How does a binder cover greasy side chains on a helix without burying the charged groups beside them unpaired? That is the problem posed by this site on a helix-turn-helix protein from Dyella sp. AtDHG13, and the binder here is a nanobody. Structures and effects on binding alike are a model's informed guesses, and none has been measured.

Target sequence: MQVCIDSQSMDQLNELQVAVKALREAGWTELQIANEVGCNQSTINRVKAGKHAVSYNTGVAILQLVGTPPPTARAEAS

Starting nanobody: QVQLQESGGGLVQAGGSLRLSCAAAGRTDGIYITGWFRQAPGKEREFVGTMFGFSGRTYYADSVKGRFIISRDNAKNTVYLQMNSLKPEDTAVYYCAAIALNEQGGVVPYYWGQGTQVTVSS

Predicted complex (target, then binder):
Amino acid sequence: MQVCIDSQSMDQLNELQVAVKALREAGWTELQIANEVGCNQSTINRVKAGKHAVSYNTGVAILQLVGTPPPTARAEAS
Amino acid sequence: QVQLQESGGGLVQAGGSLRLSCAAAGRTDGIYITGWFRQAPGKEREFVGTMFGFSGRTYYADSVKGRFIISRDNAKNTVYLQMNSLKPEDTAVYYCAAIALNEQGGVVPYYWGQGTQVTVSS
């Protein structure tokens, strides 16, 4: 169990940044990501900027959105 | 562009092991994240795990953590999913997906493979 926790705070900044950017390119807003993950939009913004580490479980929640289309019935942008 | 092809699926008894491959073709040196997902009939797609292409760092869903291992062979442009201690609930079509960077460093959203069936009998 120890390995994943040790790695989150240092390497996670760049790697989850790319995942959030991929969701943005697929049409997700930061607010939509935050709502699905269960965190503040400002947390997603800071992760996208590479400035904020999140827990392993929050990282998994972000990654599990990869390949899922955004909620088109509730999309704020179009 | 990147094309992904999964292989290695099949029928296996519970407790057994199977290794899936996700071979990338086309322009592959920009692949940044490779992920594995699965979908059982009538269910939503489920995250299995990812590997970051440069660091090699991996993340796994709780349901497979400790049983599944993602690895890669850069010479073959292939990412593997080693599945151990398989259970009937692991039965699904397994997909690989990739996130790549373009020449400008921008993120190109998801390339998907066609899927490979894994069936775990009890």

Numbering runs sequentially along each chain, without an antibody scheme. Every substitution is in the nanobody, and each mutant is compared with the working design, the best so far. Initially this is the starting nanobody, which the model cannot place reliably on the target.

Problem: What happens with Y59R in CDR2 and I99F in CDR3?

Solution: The mutant underperforms in silico and is dropped. It adds a charge and a bulky ring, but neither version docks reliably, so contacts cannot explain the difference.

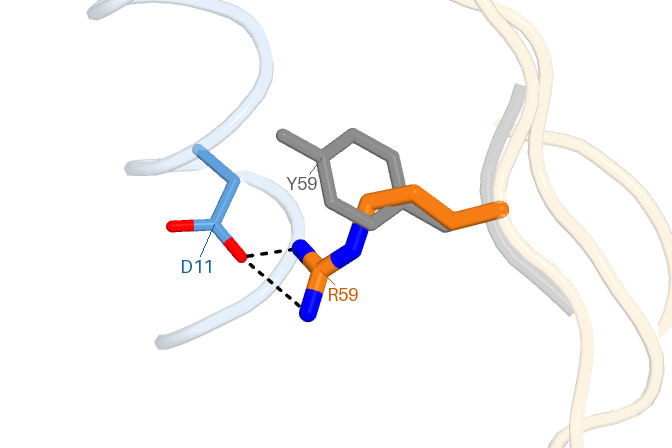
Y59R near target Asp11, with the old binder overlaid on the new pose, the old side chain gray, the new orange and target residues blue. Throughout, dashed lines are the polar contacts of just the one model drawn; the text counts only contacts that most of the models share.

Problem: What about Y32E in CDR1 with G106D in CDR3?

Solution: The pair is computed to be favorable and becomes the working design. A defined pose appears, with binder Glu32 against target Val18, presumably through its methylene groups. Binder Asp106 finds no lasting partner, and neither substitution can be credited separately.

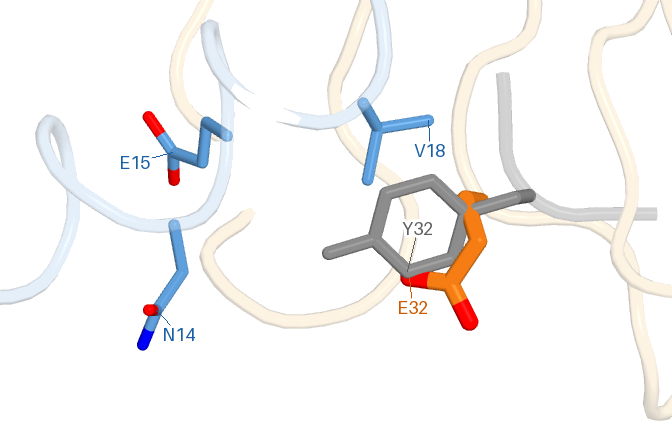
Y32E with target Asn14, Glu15 and Val18.

Problem: How does CDR3 respond to V107T, P109K and Y110Q?

Solution: Predicted affinity increases, and all three are kept. Binder Val107 lay on target Val18, Lys21 and Ala22, whereas the more polar Thr107 meets Glu25. Binder Pro109 touched that glutamate, but Lys109 has no stable contact at this stage.

Binder Tyr110 hydrogen-bonded to the target's Ala22 backbone and touched Ala22, Ala26, Val66 and Gly67. The slimmer Gln110 keeps Val66 and bonds to the Gly67 backbone instead. Meanwhile binder Val108 gains target Lys21 and Ala22, and binder Tyr59 gains Leu16, suggesting that the loop has settled into a better fit.

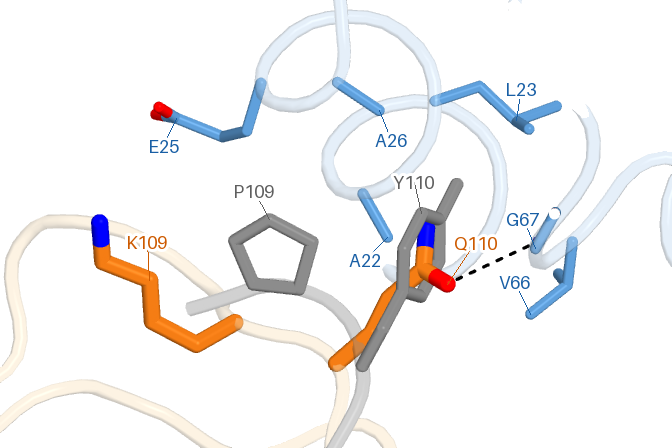
Y110Q and P109K with target Ala22, Glu25, Ala26, Val66 and Gly67.

Problem: What follows from R57P and Y59W in CDR2, plus I99L in CDR3?

Solution: The modelled interaction gets much weaker, and the mutant is discarded. No reliable pose remains. Binder Arg57 formed a salt bridge with target Glu15, which proline cannot make. Tryptophan may also crowd the patch that binder Tyr59 covered: target Leu16, Tyr56, Gly59, Val60 and Leu63. Leucine is a milder change for binder Ile99, which lay against target Val18, Ala22 and Val66.

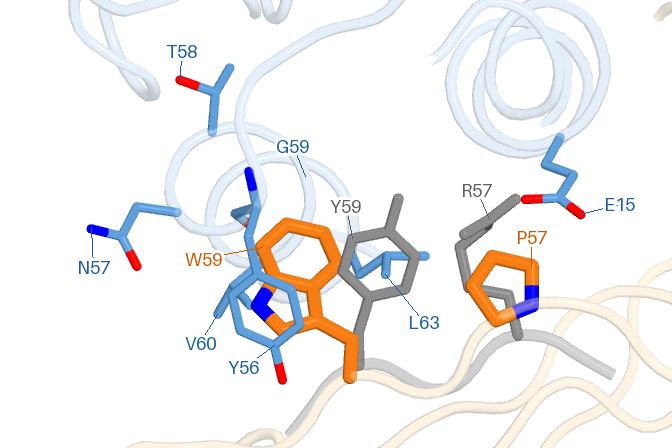
Y59W and R57P overlaid on the earlier pose, with target Glu15, Tyr56, Val60 and Leu63.

Problem: How do I33M in CDR1 and T50N and S55H in CDR2 fare?

Solution: They are predicted to be very harmful, so the working design stands. Binder Ile33 rested on target Val18 and Ala19, Thr50 grazed Leu63, and Ser55 hydrogen-bonded to Glu15. The mutant cannot be placed with confidence, perhaps because histidine is too large to reproduce serine's bond.

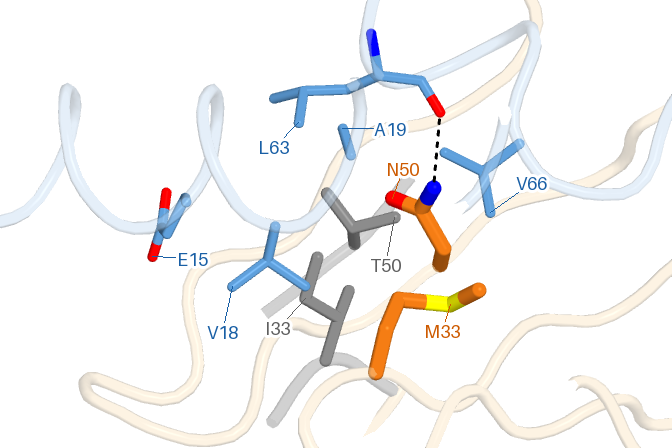
I33M and T50N with target Glu15, Val18, Ala19 and Leu63.

Problem: Suppose CDR2 receives F52Y and Y59H. What then?

Solution: Predicted affinity decreases sharply, and both are set aside. Binder Phe52 lay against target Glu15 and Leu63, with Tyr59 on the neighboring hydrophobic patch. Each substitution makes a ring more polar, and the cost of burying those groups may explain why the pose dissolves.

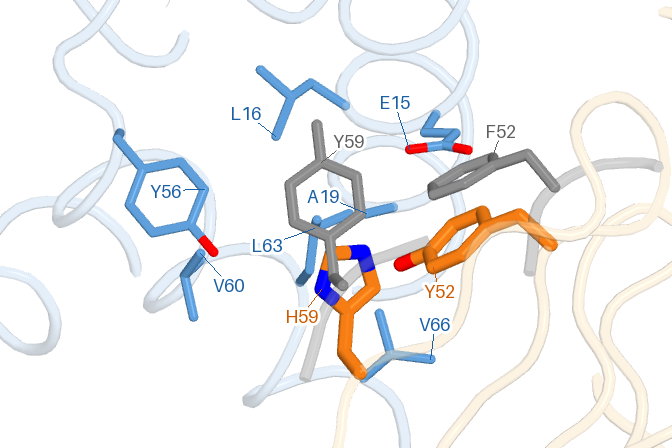
Y59H and F52Y with target Glu15, Leu16, Tyr56, Val60 and Leu63.

Problem: What do T107I and Q110G do in CDR3?

Solution: This mutant underperforms badly in silico and is dropped. Its placement becomes uncertain. Isoleucine removes the hydroxyl of binder Thr107 beside target Glu25, while glycine removes the side chain of binder Gln110, which met target Val66 and the Gly67 backbone. Either loss could matter.

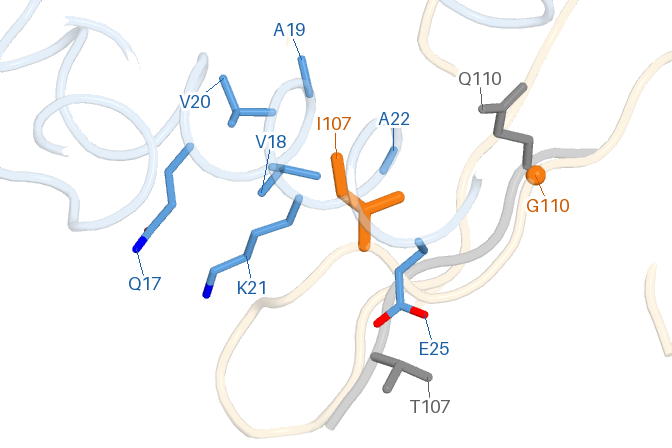
T107I and Q110G overlaid on the earlier pose, with target Val18, Lys21, Ala22 and Glu25.

Problem: What is the effect of I33P in CDR1 with F52Y in CDR2?

Solution: The pair is computed to be strongly unfavorable and is not kept. No dependable pose survives. Proline may distort the loop where binder Ile33 met target Val18 and Ala19. Tyrosine again adds a hydroxyl to the binder ring beside target Leu63, so suspicion of it grows, although it has not been tested alone.

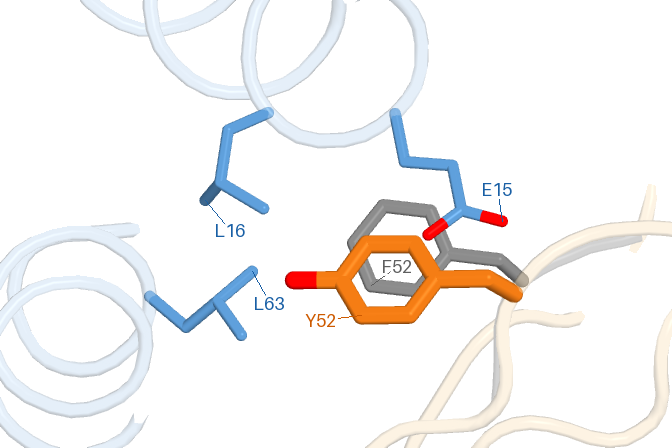
F52Y overlaid on the earlier pose, with target Glu15, Leu16 and Leu63.

Problem: Where does F52H in CDR2 lead when joined by V108R and Q110L in CDR3?

Solution: The modelled interaction gets far weaker, and the working design stays. Histidine makes binder position 52 more polar, arginine puts a positive charge where binder Val108 touched target Lys21 and Ala22, and leucine lacks the hydrogen-bonding amide of binder Gln110. Any of these could account for the loss of a defined pose.

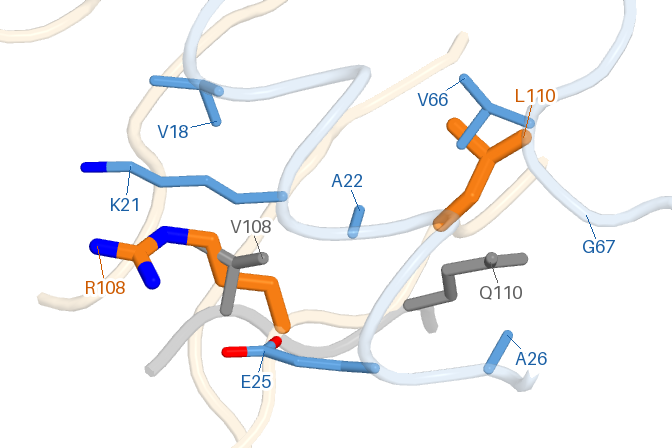
V108R and Q110L with target Lys21, Ala22, Val66 and Gly67.

Problem: How does CDR2 take S55D, T58I and Y59H?

Solution: Predicted affinity decreases steeply, and the mutant is rejected. It has no trustworthy pose. Aspartate would likely repel target Glu15, the hydrogen-bond partner of binder Ser55, and histidine offers the hydrophobic patch less than binder Tyr59 did. Binder Thr58 only brushed target Tyr56, leaving its role unclear.

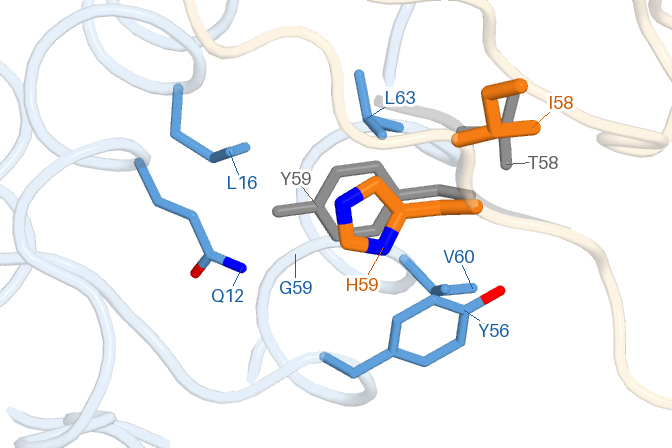
Y59H and T58I overlaid on the earlier pose, with target Leu16, Tyr56, Val60 and Leu63.

Problem: What comes of E32F in CDR1 and F52P in CDR2?

Solution: The combination is predicted to be severely harmful and is abandoned. The model again cannot settle on a pose. Phenylalanine adds bulk where binder Glu32 met target Val18, while proline takes away the binder ring against target Glu15 and Leu63 and may bend CDR2.

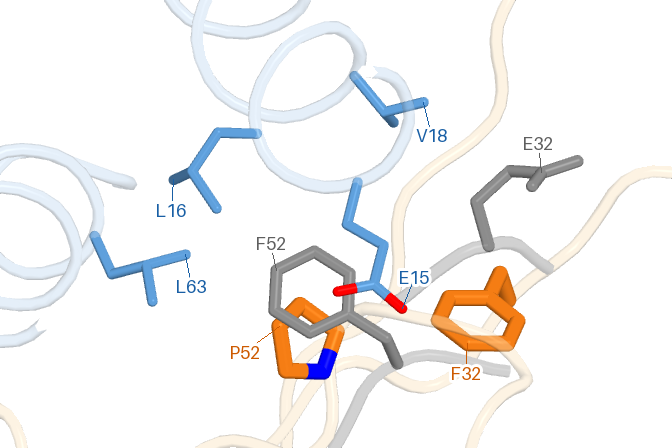
F52P and E32F overlaid on the earlier pose, with target Glu15, Leu16, Val18 and Leu63.

Problem: What happens with G30S, F54S and I99L, one in each CDR?

Solution: The mutant outperforms in silico and becomes the working design. Binder position 30 stays clear of the target. Binder Phe54 had no lasting contact, while Ser54 skims target Glu15, so shedding an unused greasy ring may help.

Binder Leu99 keeps target Ala22 and Val66 but releases Val18, which binder Val108 picks up. Binder Ile33 loses target Ala19, and Tyr59 loses Leu16. Leucine is tolerated here, which points toward R57P or Y59W as the cause of the earlier collapse.

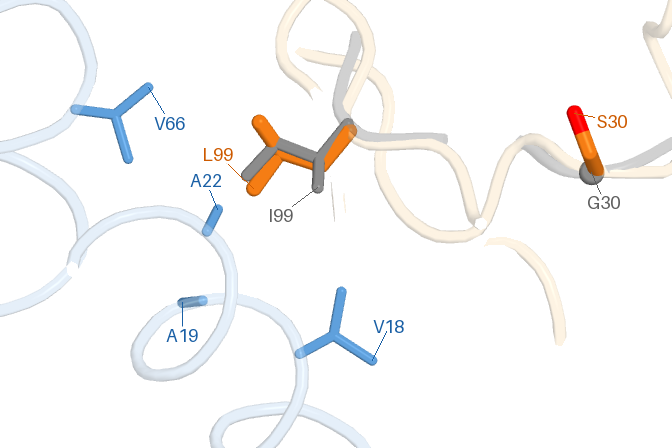
I99L and G30S with target Val18, Ala19, Ala22 and Val66.

Problem: How about Y59L in CDR2 with G105R in CDR3?

Solution: The modelled interaction gets stronger, and both are carried forward. Like the tyrosine, binder Leu59 covers target Tyr56, Gly59 and Val60, but it trades Leu63 for Leu13. Binder Thr50 takes over Leu63 from Phe52, and binder Arg57 gains target Leu13 and a hydrogen bond to the Gln12 backbone.

The smaller side chain may let CDR2 sit closer. Binder position 105 has no regular partner before or after, though an indirect contribution remains possible.

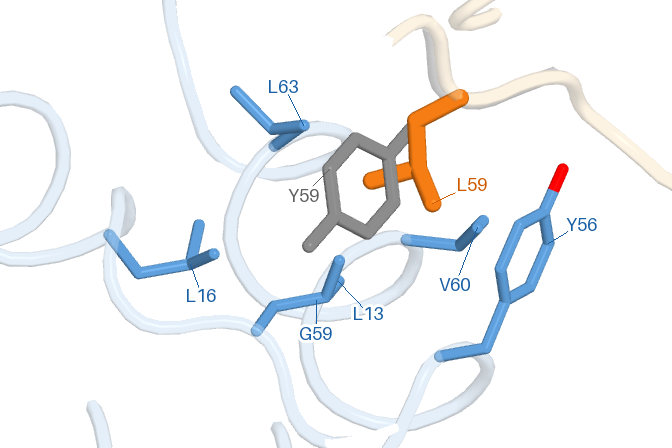
Y59L with target Leu13, Tyr56, Gly59, Val60 and Leu63.

Problem: What do I33A and T34I in CDR1 do alongside L59Y in CDR2?

Solution: Predicted affinity is about unchanged, so the working design stays. Binder Ala33 no longer reaches target Val18, and position 34 remains out of contact. Binder Tyr59 exchanges target Leu13 for Leu16 and Leu63, and Phe52 regains Leu63. Binder Arg57 loses Leu13 and its backbone bond, and Leu99 loses target Val66. The gains and losses seem to cancel.

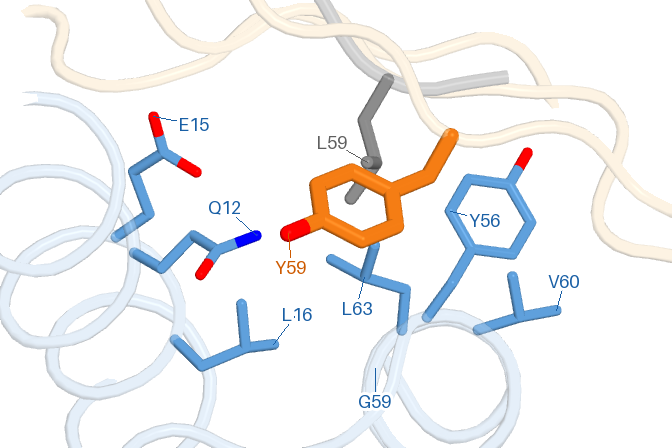
L59Y with target Leu16, Tyr56, Val60 and Leu63.

Problem: How does CDR1 respond to E32V and I33M?

Solution: The pair is computed to be unfavorable and is dropped. Both binder positions still touch target Val18, and the longer Met33 also reaches Glu15. Binder Phe52 shifts from target Leu16 to Leu13, Asn14 and Val18, Thr50 leaves Leu63, and Ser55 loses its bond to Glu15. The added packing apparently does not repay the disturbance to CDR2.

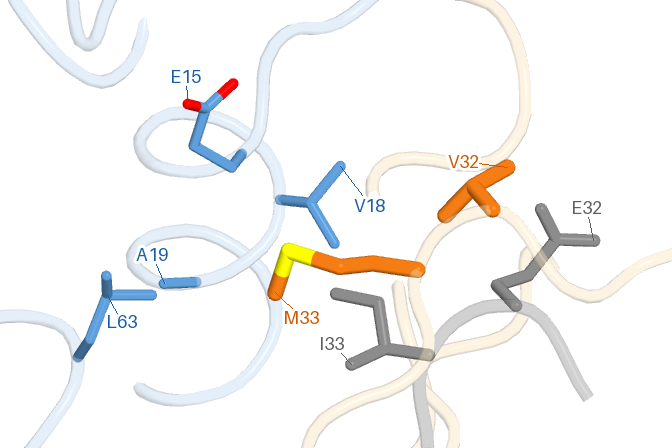
I33M and E32V with target Glu15, Val18, Ala19 and Leu63.

Problem: What if I33A and L59Y are made without T34I?

Solution: They are predicted to be harmless, but bring no gain and are not kept. Binder Ala33 again lets go of target Val18, Tyr59 swaps Leu13 for Leu16 and Leu63, and Arg57 loses its bond to the Gln12 backbone. The matching outcome suggests that T34I matters little.

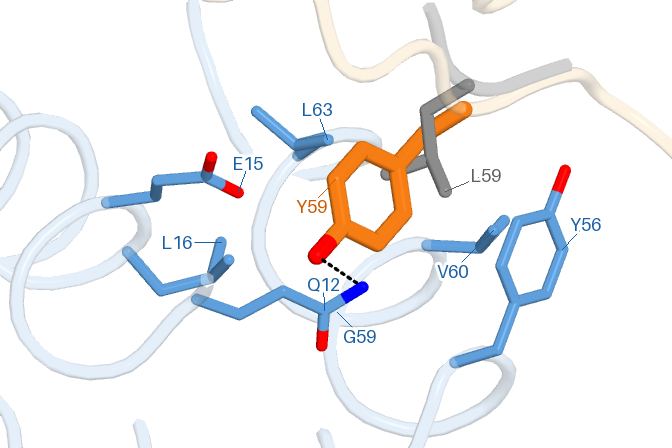
L59Y with target Gln12, Leu16, Tyr56 and Leu63.

Problem: And if L59Y is paired with D29F in CDR1?

Solution: Predicted affinity decreases, leaving the working design in place. Binder Tyr59 gains target Leu63 but not Leu16, and both it and Arg57 lose Leu13. Binder position 29 makes no lasting contact either way. An exposed phenylalanine may be costly, but the contacts do not settle the cause.

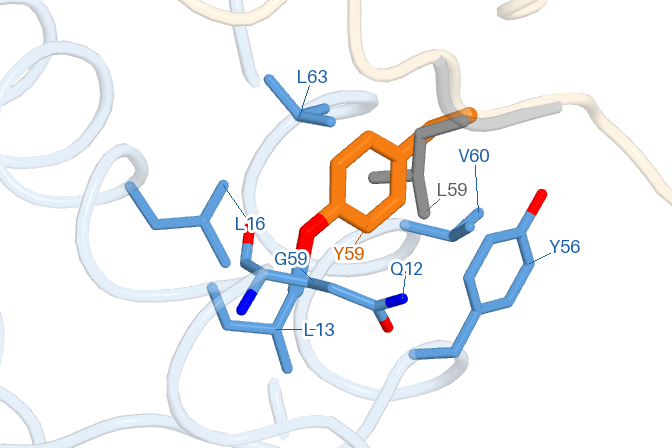
L59Y with target Leu13, Tyr56, Val60 and Leu63.

Problem: What results from S55T and R57Q in CDR2?

Solution: The mutant underperforms in silico and is set aside. Binder Thr55 only grazes target Glu15, where serine made a hydrogen bond. Neutral Gln57 touches target Gln12 but gives up arginine's Glu15 salt bridge, backbone bond and Leu13 contact. Binder Ser54 now bonds to Glu15, Arg45 bonds to the target's Val66 backbone and Phe37 meets Leu63, apparently without making up the loss.

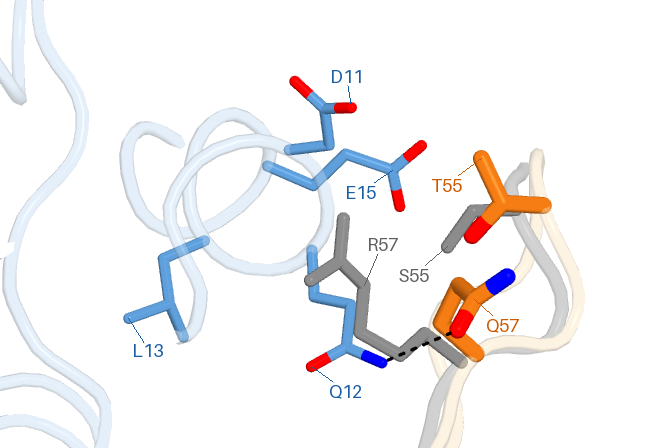
R57Q and S55T with target Gln12, Leu13 and Glu15.

The best design overall carries G30S, Y32E, F54S, Y59L, I99L, G105R, G106D, V107T, P109K and Y110Q. It far outperforms the start in silico, with a confidently predicted interface.

Final nanobody: QVQLQESGGGLVQAGGSLRLSCAAAGRTDSIEITGWFRQAPGKEREFVGTMFGSSGRTLYADSVKGRFIISRDNAKNTVYLQMNSLKPEDTAVYYCAALALNEQRDTVKQYWGQGTQVTVSS

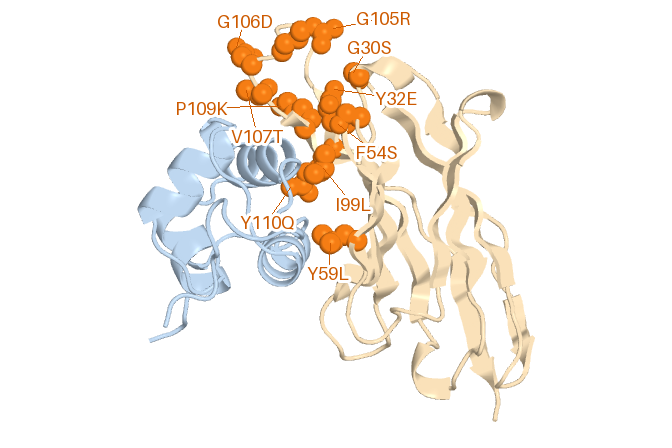
The final complex, with the target pale blue, the binder pale orange and side chains that differ from the start as orange spheres.

What, then, does this target want? The predictions favor a hydrophobic center with polar partners around it. In CDR2, that means binder Phe52 against target Glu15 and Leu16, and leucine or tyrosine at binder position 59 over target Tyr56, Gly59 and Val60. In CDR3, compact aliphatic residues at binder positions 99 and 108 cover the helix around target Ala22. Binder framework residues Phe37, Phe47 and Trp112 extend the cover across target Val60, Leu63 and Val66.

At the edges, the predictions favor binder Ser55 and Arg57 for target Glu15, and Gln110 for the Gly67 backbone. Binder Thr107 and Lys109 meet target Glu25, the lysine forming a salt bridge in the final model.

They argue against neutralizing binder Arg57, placing an acid beside target Glu15, putting polar rings or proline at binder position 52, and using histidine, arginine or tryptophan at binder position 59. Because these substitutions always came with others, each warning is an inference.